Side-chain replacements in a nanobody directed at uridine kinase

The target was uridine kinase from Bacillota, an enzyme that phosphorylates uridine for pyrimidine salvage. The site addressed was a largely helical surface bordered by loops, on which charged and hydrophobic side chains lay close together. The binder was a nanobody (VHH) of 116 residues. All structures and binding outcomes reported here came from computation, and none was measured.

Target sequence, possibly one domain of the protein: MLNEPQSVFTGDADREIAARVNALLQTQERAILAIDGNCCAGKTTMAARLGELLGANVFHMDDYFLQPQMRTPERLSQPGGNVDVERFLHEALLPASRGEAAKVRRYDCHEDRLLAPVSVSPRRVIIVEGAYSLHPLLAPLYDIKVFCRIDPALQDARILTRNGADALEVFQTRWIPLENKYIEALDVLSQCDIVIDAVL

Starting nanobody sequence: EVQLVESGGGLVQAGGSLGLSCSASGLTVSRWFIGWYRQAPGKQREFVARIFDDGSLRYADTVKGRFTISRDNAKNTVYLQMNSLKPEDTAVYYCSSVKFRSRSYWGQGTLVTVSS

Residues were numbered sequentially along each chain, not by an antibody convention. In the starting model, the nanobody's three binding loops, CDR1, CDR2 and CDR3, all met the target. CDR1 lay near target His110, Asp112 and Val170, CDR2 near target Arg71 and Arg174, and CDR3 near target Asp62, Phe65 and Trp175. Framework residues rested against target Asp166 and Glu169. Each mutant was made from, and compared with, the working design, meaning the best sequence up to that point.

(1) Replacement of Phe52 with Tyr in CDR2 was predicted to weaken binding. The phenyl ring had lain against target Arg174, an arrangement that suits the flat, charged end of an arginine. Tyrosine kept the ring and added a hydroxyl, yet the mutant could not be placed reliably on the target. The hydroxyl may have lacked room or a partner, but no contacts were available to confirm this.

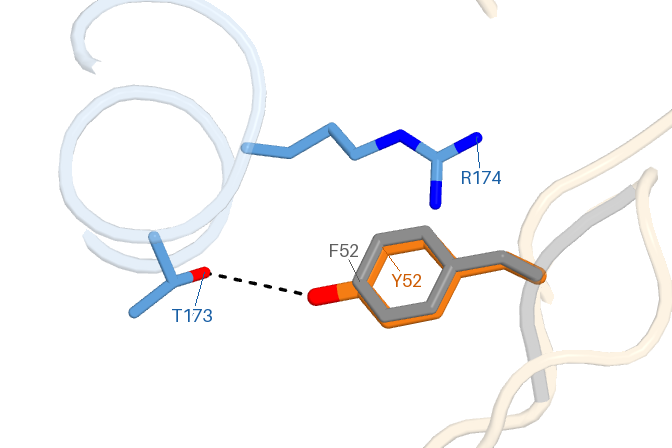
Phe52 to Tyr beside target Thr173 and Arg174, with the old side chain in gray, the new one in orange and target residues in blue. In every panel, a dashed line is a polar contact in that particular model; the description keeps to bonds found in a majority of the models.

(2) Asp54 to Ile, also in CDR2, was disfavored by the calculation. The aspartate had formed a salt bridge with target Arg174, which an uncharged, branched side chain could not reproduce. No dependable model of the complex emerged, so loss of the charge pair was only the likely cause.

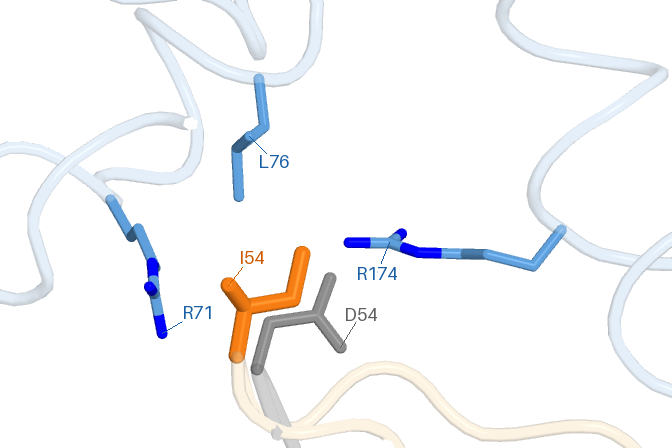
Asp54 to Ile, with target Arg71, Leu76 and Arg174.

(3) The mutant carrying Phe100 to Ser in CDR3 came out behind in the prediction. Phe100 had nestled among target Asp62, Phe65 and Trp175, where its ring could bury surface against aromatic neighbours. With serine, the binding orientation became uncertain. A small polar side chain probably left this hydrophobic space unfilled.

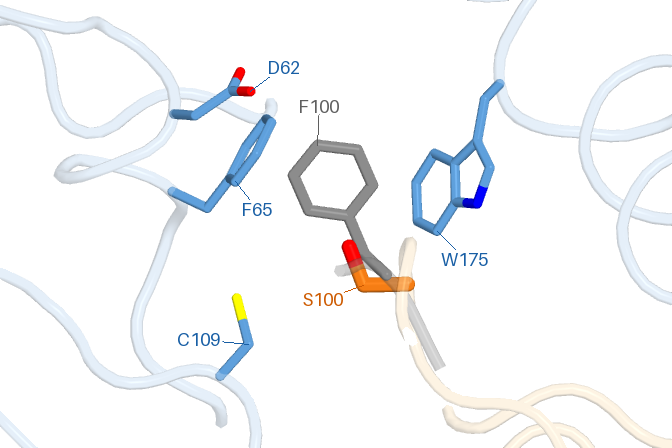
Phe100 to Ser among target Asp62, Phe65, Cys109 and Trp175.

(4) Arg101 to Lys and Tyr105 to Asn, made together in CDR3, were predicted to strengthen binding. Arg101 had merely rested against target Asp62. Lys101 formed salt bridges with target Asp62 and Glu179, lay along Phe171 and Trp175, and made a backbone hydrogen bond to Asn163. Lysine plausibly suited this spot because its slender chain could pass the aromatic rings and bring its charge to the acids. Asn105, by contrast, gave up the tyrosine's contact with target His110 and found no stable substitute. Elsewhere, binder Ser96 gained a hydrogen bond to target Asp166, and binder Phe100 gained contact with Cys109 and a backbone hydrogen bond to Trp175, while binder Arg31 and Val98 lost some packing. The contacts pointed to Lys101, but neither replacement was tested alone. Both entered the working design.

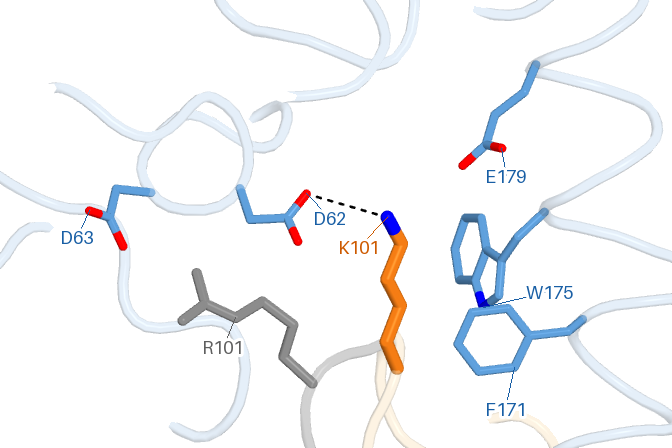
Arg101 to Lys, with target Asp62, Asp63, Phe171, Trp175 and Glu179.

(5) Phe33 to Tyr in CDR1, combined with Ser56 to Pro in CDR2, was strongly disfavored by the calculation. Phe33 had covered target Val170 and Trp175, and Ser56 had hydrogen-bonded to target Arg174 in the working design. The mutant yielded no trustworthy placement. Tyrosine may have pushed a hydroxyl into a nonpolar contact, whereas proline removed a hydrogen-bonding group and may have distorted the loop. Their effects could not be separated.

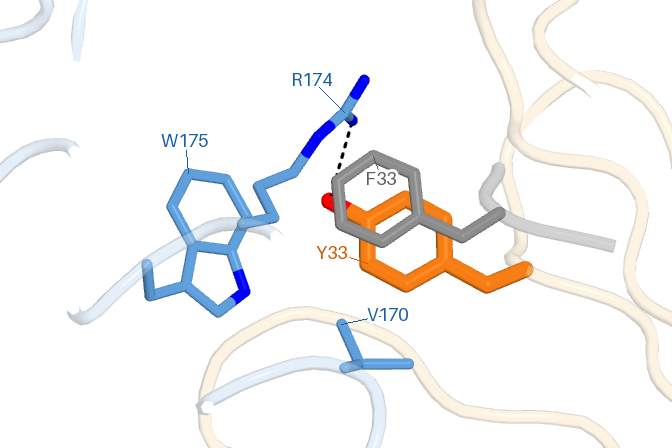
Phe33 to Tyr, with target Val170, Arg174 and Trp175.

(6) Asp54 to Ile, now made in the working design containing Lys101 and Asn105, was again inferior by the score. This time the contacts could be read: the salt bridge with target Arg174 gave way to a hydrophobic contact with target Leu76. Binder Arg31 regained contact with target Pro68, while binder Ser96 lost its hydrogen bond to target Asp166. The agreement between the two backgrounds suggested that the charge pair was worth more here than added nonpolar surface.

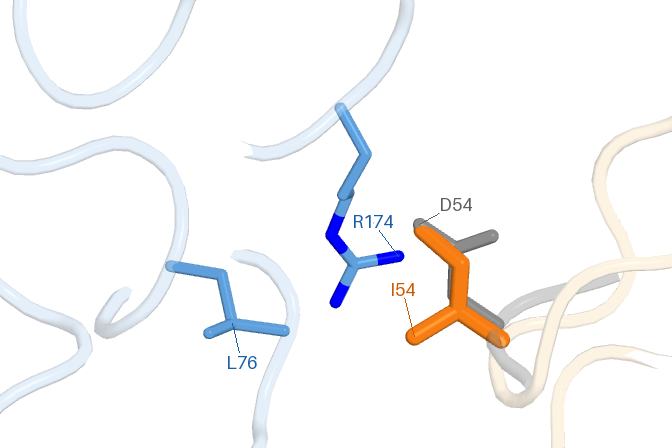
Asp54 to Ile, with target Leu76 and Arg174.

(7) A mutant combining Phe33 to Ala with Phe100 to Asn came out far behind in the prediction. Both rings had touched target Trp175, with Phe33 also meeting Val170, and Phe100 meeting Asp62, Phe65 and Cys109. Neither a methyl group nor a small amide could cover the same area, and the complex was not modelled with confidence. The result was consistent with loss of a hydrophobic core, although the share of each replacement was unknown.

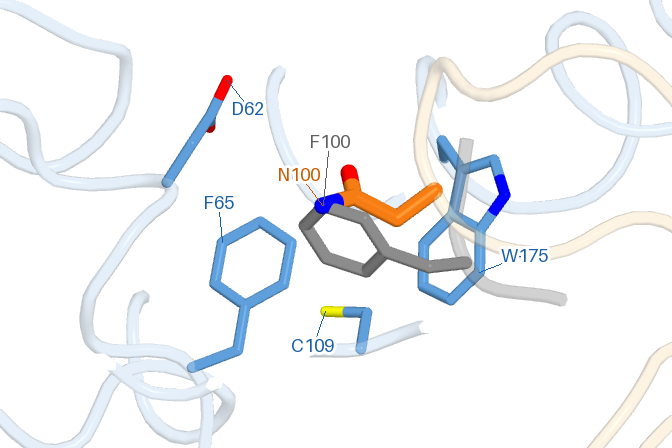
Phe100 to Asn, with target Asp62, Phe65, Cys109 and Trp175.

(8) Arg31 to Glu in CDR1 and Arg58 to Thr in CDR2 were together predicted to weaken binding. Arg31 had paired with target Asp112, and glutamate instead set one negative charge close to another. Thr58 preserved the contact with target Thr173 but not the arginine's salt bridge with Glu169. Binder Tyr37 shifted its hydrogen bonding from the side chain of target Asp166 to that residue's backbone and to Glu169, while binder Arg50 and Ser96 lost their polar links to Asp166. Either replacement could have been responsible, since each removed a positive charge facing an acid.

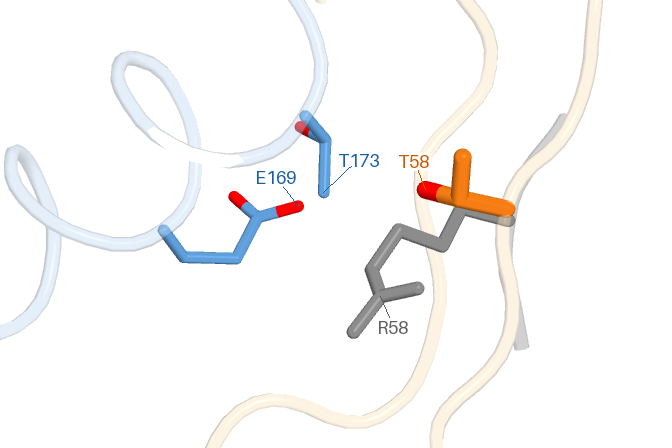
Arg58 to Thr, with target Glu169 and Thr173.

(9) Ser104 to Arg in CDR3 was markedly inferior by the score. The serine had sat against target Asp166 and hydrogen-bonded to it. Although arginine might have been expected to pair with that acid, no reliable arrangement of the complex was found. The long side chain may simply have been too large for the space.

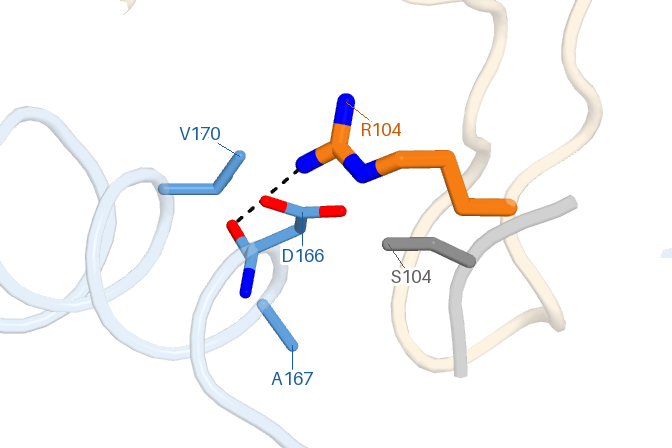
Ser104 to Arg near target Asp166, Ala167 and Val170.

(10) Ser56 to Glu, together with Phe100 to Gly, was disfavored by the calculation. Glu56 turned a hydrogen bond with target Arg174 into a salt bridge. Gly100 kept the backbone hydrogen bond to target Trp175 but lost all the packing of the ring, and binder Arg58 lost its salt bridge with target Glu169. Given the earlier serine result at position 100, the missing ring was the more plausible cause. Whether Glu56 alone would have helped remained open.

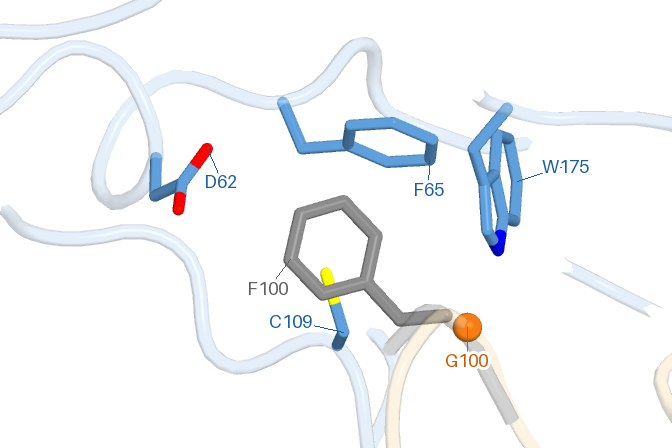
Phe100 to Gly, with target Asp62, Phe65, Cys109 and Trp175.

(11) Ser102 to Asp in CDR3 came out ahead in the prediction. In the working design, the serine had only grazed target His110, Asn163 and Ala167. Aspartate made a hydrogen bond to His110, probably because its carboxylate reached farther and was a good acceptor for the imidazole. Contacts with target Asp166 also changed: binder Arg50 gained a hydrogen bond to its backbone, binder Ser96 and Val98 closed against it, and binder Ser104 lost its hydrogen bond. Asp102 was carried forward.

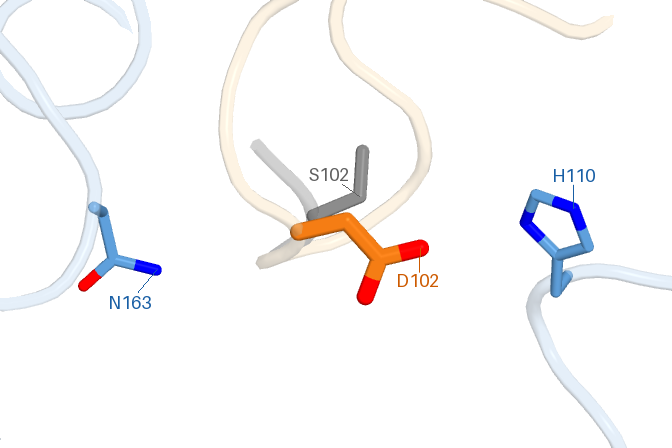
Ser102 to Asp, with target His110 and Asn163.

(12) Ser104 to Gly was favored by the calculation. The serine, no longer hydrogen-bonded, had still leaned on target Asp166, whereas glycine only brushed Asn163 and Asp166. Binder Tyr37 moved its hydrogen bond from the side chain of Asp166 to the backbone, and binder Arg50 lost its salt bridge with that residue. These contacts did not explain the gain. Taken with the arginine result, it suggested that position 104 benefited from minimal bulk or from backbone flexibility. Gly104 joined the working design.

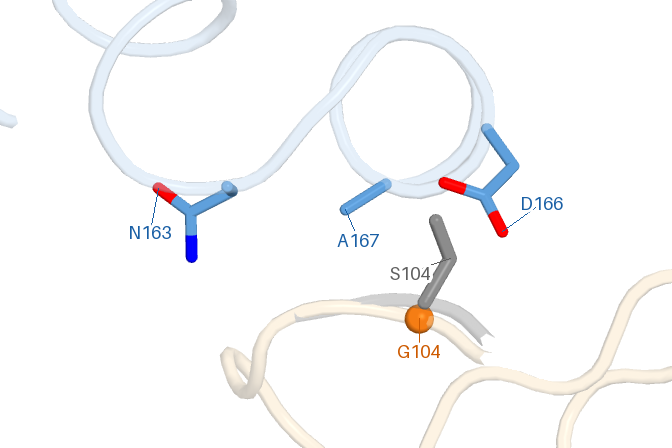
Ser104 to Gly, with target Asn163, Asp166 and Ala167.

(13) Trp32 to Phe in CDR1 left predicted binding essentially unchanged. The tryptophan had lain against target His110, while the smaller ring made no persistent contact with the target. Binder Asp53 also lost its salt bridge with target Arg71. Both interactions therefore appeared dispensable in this background, but the mutant offered no advantage and Trp32 was retained.

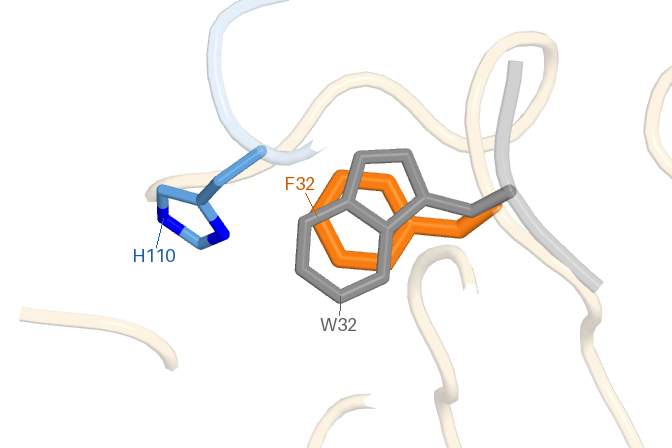
Trp32 to Phe beside target His110.

(14) Arg50 to Lys in CDR2, with Phe100 to Met, was predicted to weaken binding greatly. Arg50 had hydrogen-bonded to the backbone of target Asp166 and rested on Val170. Lys50 instead formed a salt bridge with Asp166 and touched Glu169 and Val170. Met100 kept most of the phenylalanine's contacts but lost that with target Asp62. Binder Trp32 also parted from target His110, and binder Tyr37 from the Asp166 backbone. These modest changes did not fully account for so large a decline. The flat guanidinium group or the rigid ring may have supplied a fit that a flexible substitute could not.

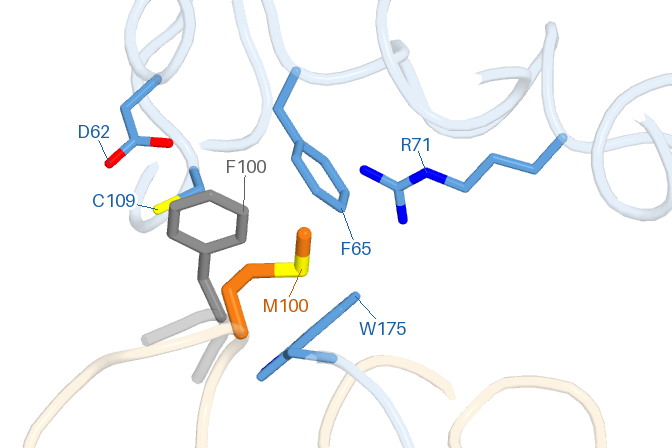
Phe100 to Met, with target Asp62, Phe65, Arg71, Cys109 and Trp175.

(15) Arg50 to Asp was far inferior by the score. The replacement removed the side chain that donated a hydrogen bond to the backbone of target Asp166 and covered Val170, and the mutant could not be positioned with any certainty. A short acid near target Asp166 and Glu169 was probably both repelled and unable to make the former contacts.

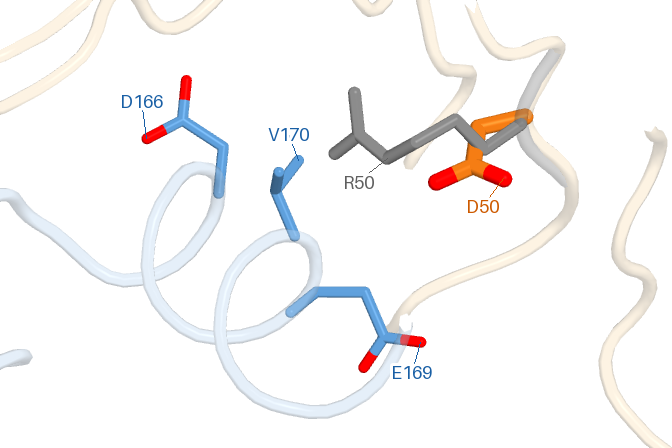
Arg50 to Asp, laid onto the earlier design's pose, with target Asp166, Glu169 and Val170.

The best design overall was that of mutant 12, which carried Arg101 to Lys, Ser102 to Asp, Ser104 to Gly and Tyr105 to Asn, all in CDR3. It was far superior to the starting nanobody by the score, and its interface was predicted with confidence.

Final nanobody sequence: EVQLVESGGGLVQAGGSLGLSCSASGLTVSRWFIGWYRQAPGKQREFVARIFDDGSLRYADTVKGRFTISRDNAKNTVYLQMNSLKPEDTAVYYCSSVKFKDRGNWGQGTLVTVSS

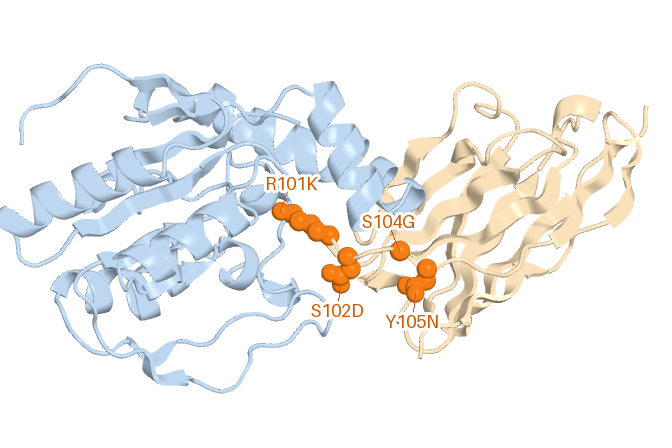
The whole final complex, with the target in pale blue, the binder in pale orange and the side chains that differ from the start as orange spheres.

For this target, the predictions favored a hydrophobic centre surrounded by matched charges. At the centre, binder Phe100 met target Phe65, Cys109 and Trp175, and binder Phe33 met Val170 and Trp175. Every mutant that altered either ring fell behind, although only position 100 was changed in isolation. Around them, the favored design set positive side chains against target acids: Lys101 against Asp62 and Glu179, Arg31 against Asp112, Arg58 against Glu169, and Arg50 beside Asp166. Target Arg174 was best met by an acid at binder position 54 and an unsubstituted phenyl ring at 52, and target His110 by a hydrogen-bond acceptor such as Asp102. Binder position 104 did best with glycine, while position 32 tolerated a smaller ring. The predictions argued against a small polar residue at 100, bulk at 104, a hydroxyl on the ring at 52, a hydrophobic substitute for Asp54, and negative charge facing the target's acids, most clearly at 50.